Side-chain replacements in an antibody Fv against SdhE

The target is the FAD assembly factor SdhE from Pseudomonadota: MTALIAEEDISRIRWHCRRGMLELDMVLARFLEEHIDRLATPQWQEFERLVALEDQVLWQRITATAVTDSTVERLLRGCIVS

The starting Fv, numbered sequentially along each chain, is: VH: QVQLQESGPGLVKPSETLSLTCTVSGFSVSNYNAHWVRQAPGKGLEWLGVIFVDGETDYNTPFTSRLTISVDTSKNQFSLKLSSVTAADTAVYYCARDEGRIPAHWGQGTLVTVSS VL: EIVLTQSPDFQSVTPKEKVTITCRASQSVDDYLHWYQQKPDQSPKLLIKHASTLLSGIPSRFSGSGSGTDFTLTINSLEAEDAATYYCQQNYSPPITFGQGTKLEIK

All structures and binding effects described here are predicted by computation, and none has been measured.

Problem: With the starting Fv as the parent sequence, what is the effect of N to S at heavy position 33 together with V to W at heavy position 53?

Solution: The variant scores about the same and is set aside. Heavy V53 touches target G20, while the larger W53 also reaches target L22 and hydrogen bonds to target D25. Heavy S33, however, loses the hydrogen bond that N33 makes to the backbone of target R18. The gain and the loss may cancel.

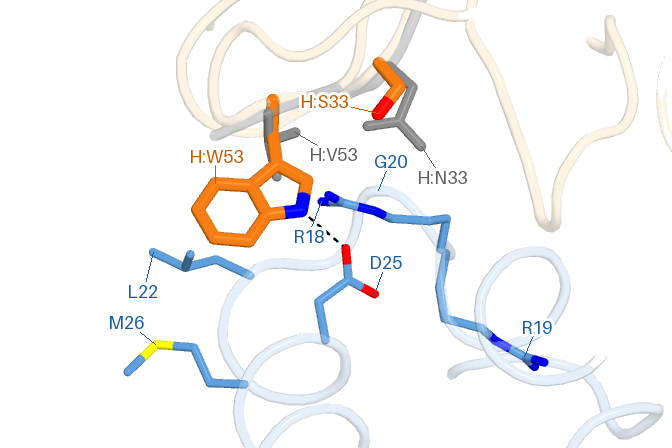
Heavy V to W at 53 and N to S at 33 near target R18, G20, L22 and D25, with old side chains gray, new ones orange and target residues blue. Here and below, any dashes link polar atoms that lie close in one sampled model; a bond that most other predictions lack is treated as absent in the text.

Problem: What does Y to D at light position 92 do?

Solution: It is expected to make little difference, so the parent sequence stays. Light D92 trades the tyrosine's hydrogen bond to target R12 for a salt bridge and keeps the backbone hydrogen bond to target H16. Light D30 also pairs with R12, which seems about as well served by acids as by the tyrosine.

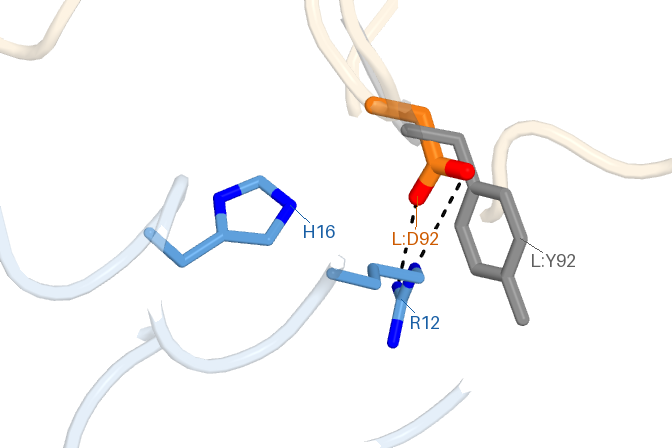
Light Y to D at 92, with target R12 and H16.

Problem: What if Y to D at light position 92 comes with V to H at heavy position 53?

Solution: The score is again level, and neither replacement is kept. The salt bridges to target R12 recur, and heavy H53 adds contact with target L22 and a hydrogen bond to target D25. Extra polar contacts need not improve a design, perhaps because their partners must give up water to form them.

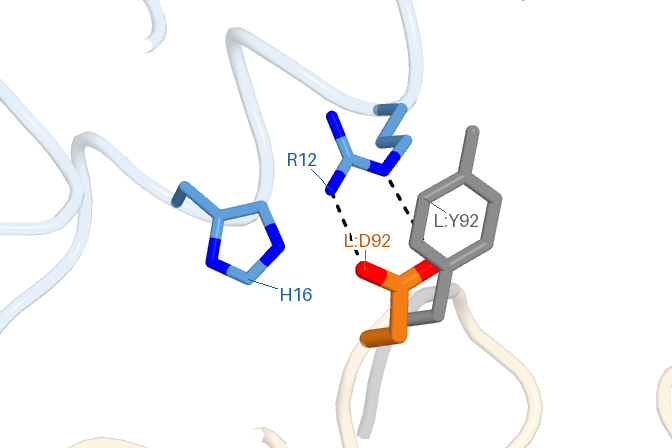
Light Y to D at 92 in this pairing, beside target R12 and H16.

Problem: How does I to L at light position 96 fare?

Solution: It is neutral by the score and is not adopted. Both isomers lie against target W15, suggesting that either aliphatic shape suits this side of the indole ring.

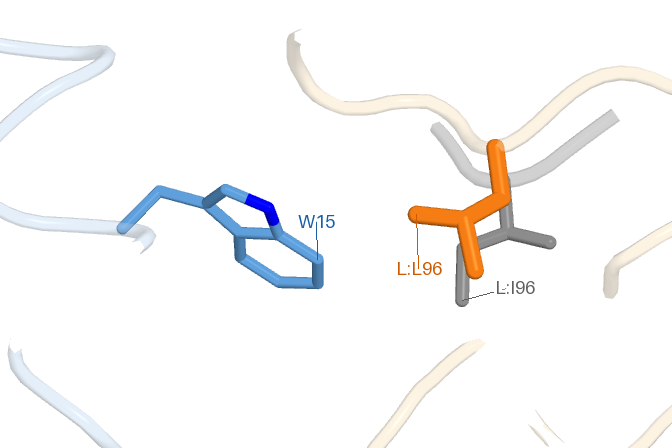
Light I to L at 96, with target W15.

Problem: What follows from D to Q at heavy position 98 and N to K at light position 91?

Solution: The pair is expected to hurt and is dropped. In the parent sequence, heavy D98 grazes target R19, and light N91 rests against target W15 with its backbone bonded to target H16. The variant cannot be placed reliably on the target, so its contacts offer no explanation. Removing an acid and adding a base may be unfavorable opposite an arginine-rich site.

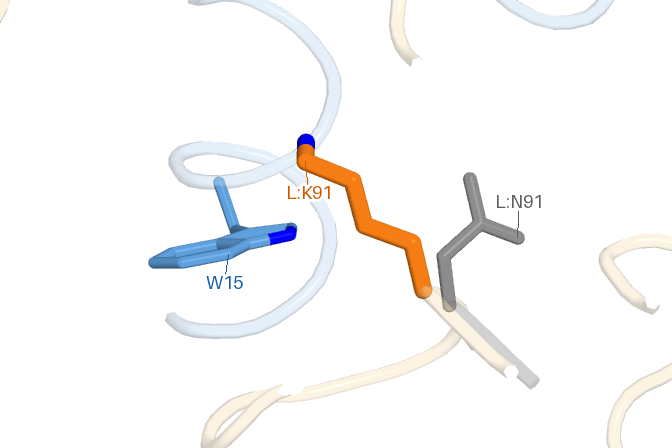
Light N to K at 91, with target W15.

Problem: How do N to L at heavy position 33 and V to I at heavy position 53 compare with the parent sequence?

Solution: This variant is superior by the score and becomes the parent sequence. Heavy L33 gives up the hydrogen bond to the backbone of target R18 and only brushes target R19 and G20. Heavy I53 extends from that loop glycine to the helical target L22, and heavy V50 and F52 now meet target W15. Better nonpolar contact plausibly outweighs the lost bond, though neither replacement can be credited alone. Heavy D54 also ends up close to another acid, target D25.

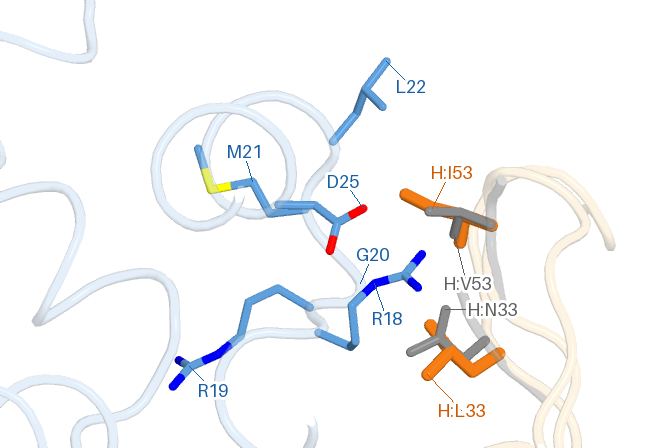
Heavy V to I at 53 and N to L at 33, with target R18, R19, G20, L22 and D25.

Problem: What happens with E to I at heavy position 56 and R to L at heavy position 101?

Solution: The result is far inferior by the score, and both are discarded. Heavy I56 cannot make the salt bridge that E56 forms with target R18. In CDR-H3, heavy R101 lies along target W15 and hydrogen bonds to the R18 backbone, whereas L101 touches target W15 and H16 without that bond. Losing both polar links to R18 is a likely cause.

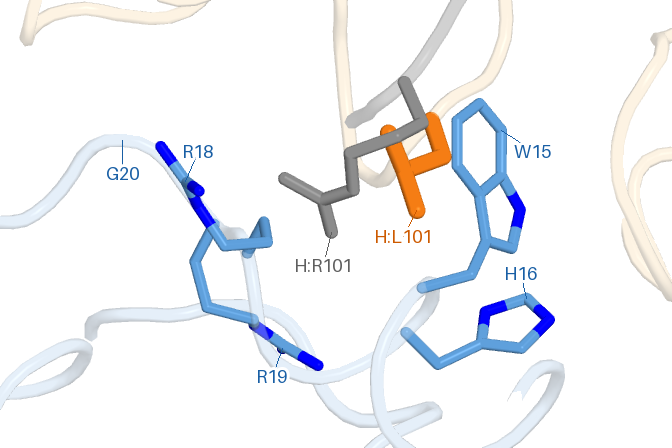
Heavy R to L at 101, with target W15, H16, R18 and R19.

Problem: What about F to Y at heavy position 52 with R to T at heavy position 101?

Solution: These are expected to hurt greatly, so the parent sequence stands. Heavy Y52 stays against target R18 and exchanges nonpolar contact with target W15 for a hydrogen bond. Heavy T101 hardly reaches target W15, H16 or R18. Threonine is probably too short to stand in for arginine, although the tyrosine may share the blame.

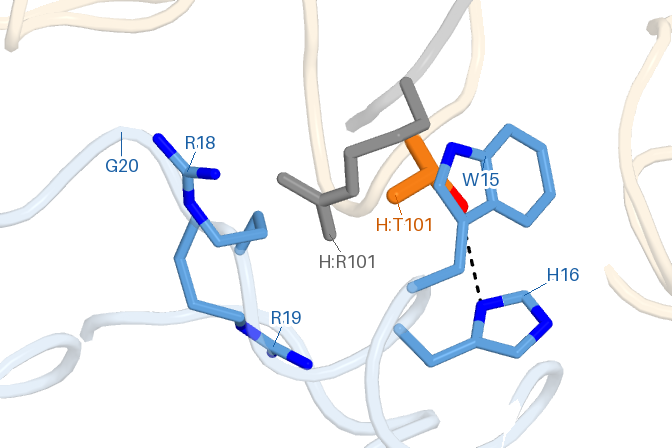
Heavy R to T at 101, with target W15, H16, R18 and R19.

Problem: How does R to W at heavy position 101 perform alone?

Solution: It is inferior by the score, and heavy R101 stays. The tryptophan contacts target W15 and hydrogen bonds to the backbone of target W15 and R18. Yet heavy V50 and F52 lose touch with W15, and light N91 loses its backbone bond to it. The rigid ring may gain its own contacts at its neighbors' expense.

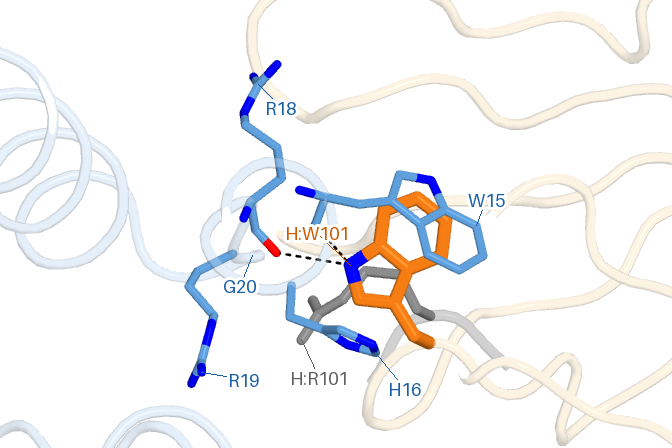
Heavy R to W at 101, with target W15, H16, R18 and R19.

Problem: What comes of F to Q at heavy position 52 and N to V at light position 91?

Solution: No real change is expected, and the variant is not kept. Heavy Q52 holds on to target R18 but leaves target W15, which heavy W47 now touches. Light V91 retains the hydrogen bond to W15, since it comes from the backbone. Heavy R101 loses its bond to the R18 backbone, so that bond alone probably does not explain the arginine's value.

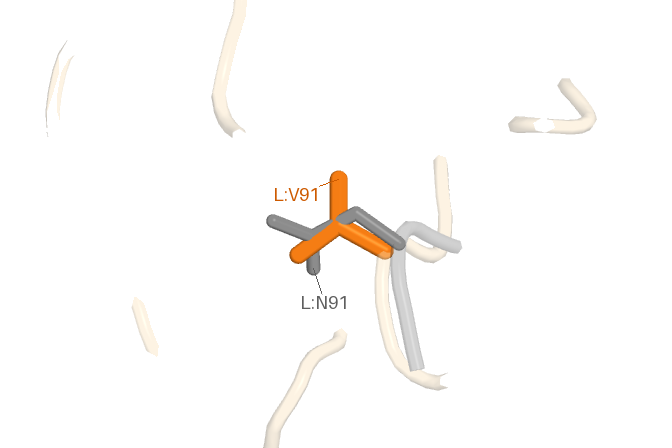
Light N to V at 91, with no target residue near enough to be drawn.

Problem: What is the effect of F to D at heavy position 52 and Y to I at light position 32?

Solution: The variant is far inferior by the score and is rejected. It removes the rings that heavy F52 sets against target W15 and R18 and that light Y32 sets against target H16. The modelled complex is too uncertain to show what takes their place, so lost aromatic contact is only a possible reason.

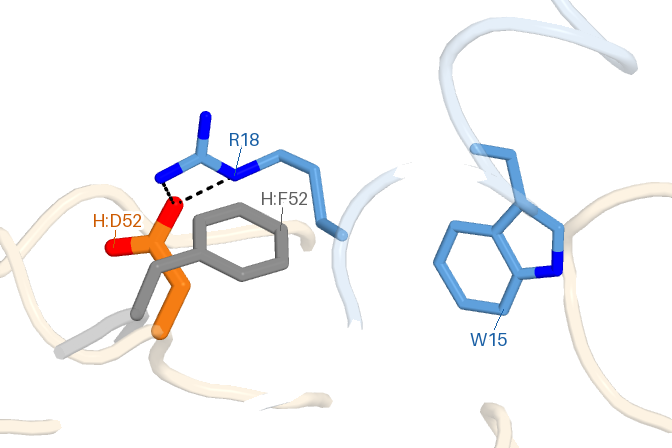
Heavy F to D at 52, with target W15 and R18.

Problem: How do R to S at heavy position 101 and S to G at light position 93 fare?

Solution: Together they are expected to hurt badly, and neither is carried forward. Heavy S101 leaves target W15 and only skims target H16 and R18, while light G93 loses the serine's contact with target R12. The result fits a need for reach at heavy 101, though glycine may also loosen CDR-L3.

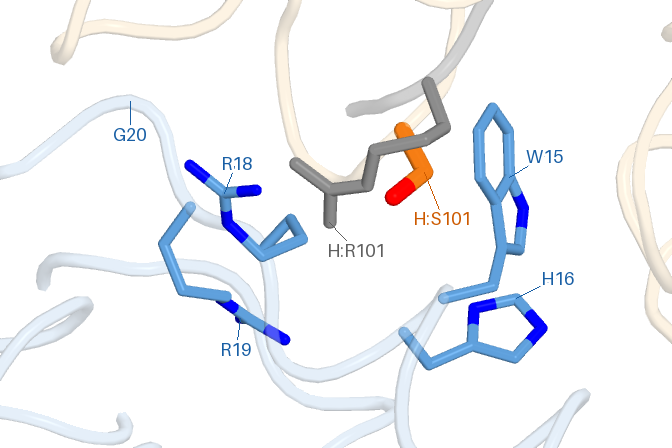
Heavy R to S at 101, with target W15, H16, R18 and R19.

Problem: What results from F to R at heavy position 52 and Y to K at light position 92?

Solution: By the score this is far inferior, leaving the parent sequence in place. No dependable structure of the complex emerges. Heavy F52 normally faces target R18 and light Y92 faces target R12, so repulsion between positive charges is a reasonable guess.

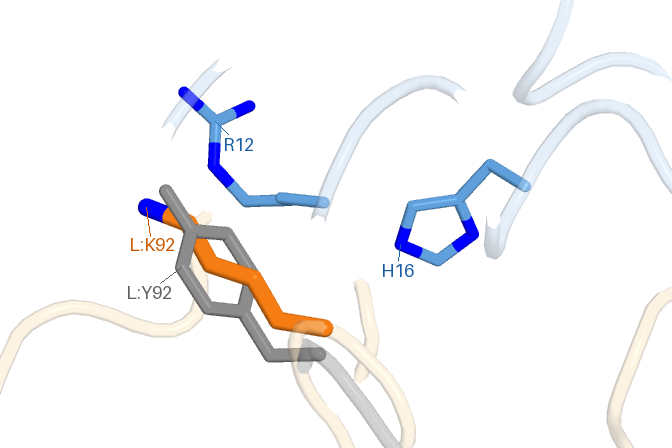
Light Y to K at 92, with target R12 and H16.

Problem: What does D to N at heavy position 54 do?

Solution: It is expected to help, and it enters the parent sequence. Heavy D54 forms a salt bridge with target R18 but sits near the negative target D25. The similarly sized, neutral N54 hydrogen bonds to R18, with no other contacts changing. Relief from repulsion appears to be worth more than the salt bridge.

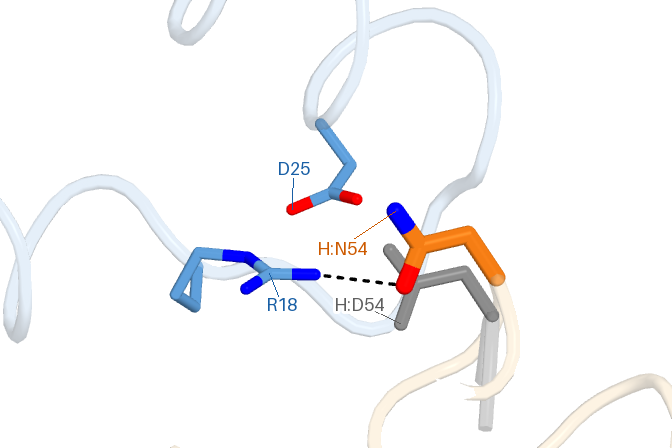
Heavy D to N at 54, with target R18 and D25.

Problem: What if F to Q at heavy position 52 is paired with P to V at light position 94?

Solution: The score is essentially unchanged, and both are left behind. Heavy Q52 again keeps target R18 and loses target W15, while light V94 touches W15 as the proline does. A ring at heavy 52 thus seems dispensable, at least when glutamine replaces it.

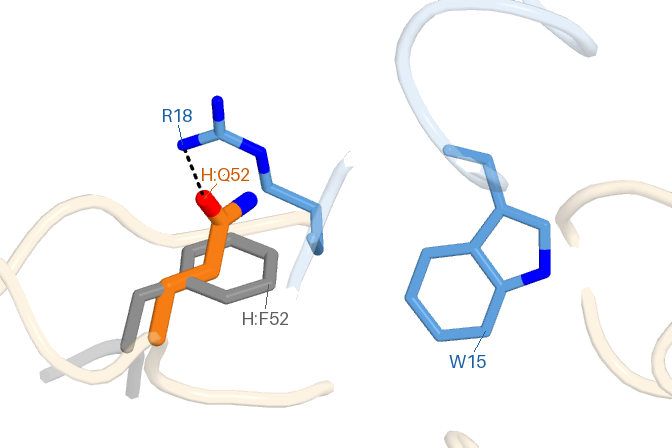
Heavy F to Q at 52, with target W15 and R18.

Problem: How do P to L at light position 94 and I to L at light position 96 compare with the parent sequence?

Solution: The pair is superior by the score and is kept. Both positions contact target W15 before and after, and light Y92 gains contact with target H16. The leucines may fit around the indole more snugly, but the contacts do not settle this. Light L96 alone is neutral in the starting Fv, which hints at L94 or the combination as the cause.

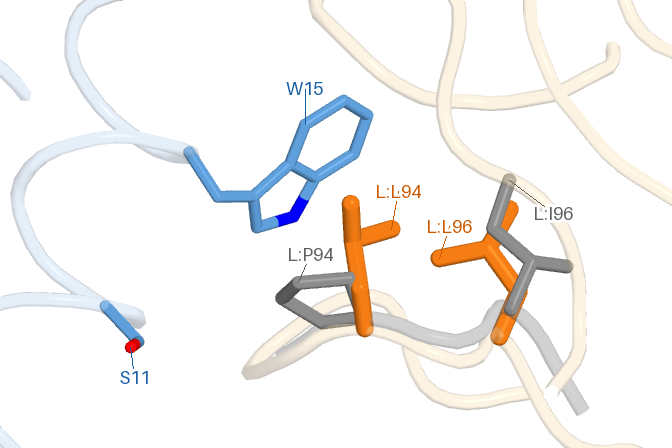
Light P to L at 94 and I to L at 96, with target S11 and W15.

The best design, far superior to the start by the score, carries heavy L33, I53 and N54 with light L94 and L96: VH: QVQLQESGPGLVKPSETLSLTCTVSGFSVSNYLAHWVRQAPGKGLEWLGVIFINGETDYNTPFTSRLTISVDTSKNQFSLKLSSVTAADTAVYYCARDEGRIPAHWGQGTLVTVSS VL: EIVLTQSPDFQSVTPKEKVTITCRASQSVDDYLHWYQQKPDQSPKLLIKHASTLLSGIPSRFSGSGSGTDFTLTINSLEAEDAATYYCQQNYSLPLTFGQGTKLEIK

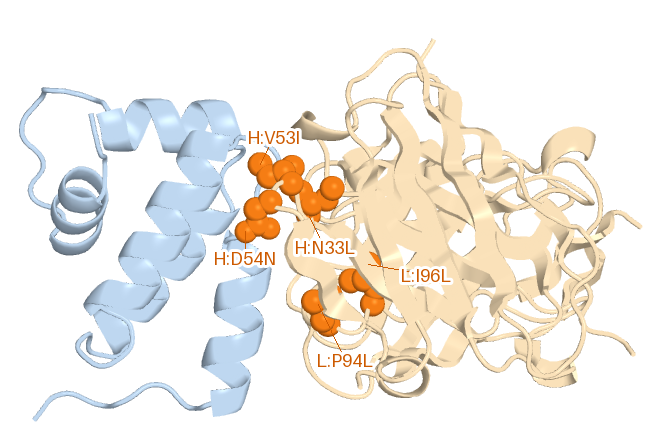
The final complex, with the target pale blue, the binder pale orange and side chains that differ from the start as orange spheres.

The predictions favor a binder that surrounds target W15 with nonpolar surface and offers polar partners to target R18. Leucines at light 94 and 96 suit W15, while heavy N54 and E56 engage R18. Heavy R101 spans both target residues, and every variant lacking it scores lower. Heavy F52 spans them too, though glutamine is tolerated there.

Around this core, they favor the aliphatic pair of heavy L33 and I53 near target G20 and L22, and tyrosine or aspartate at light 92 facing target R12. Light Y32 supplies a ring against target H16, and light 91 bonds through its backbone, accepting asparagine or valine. They argue against shortening heavy 101 or giving it a bulky ring, and against an acid at heavy 54 beside target D25. On the weaker evidence of paired replacements, they also disfavor either charge at heavy 52 and lysine at light 91 or 92.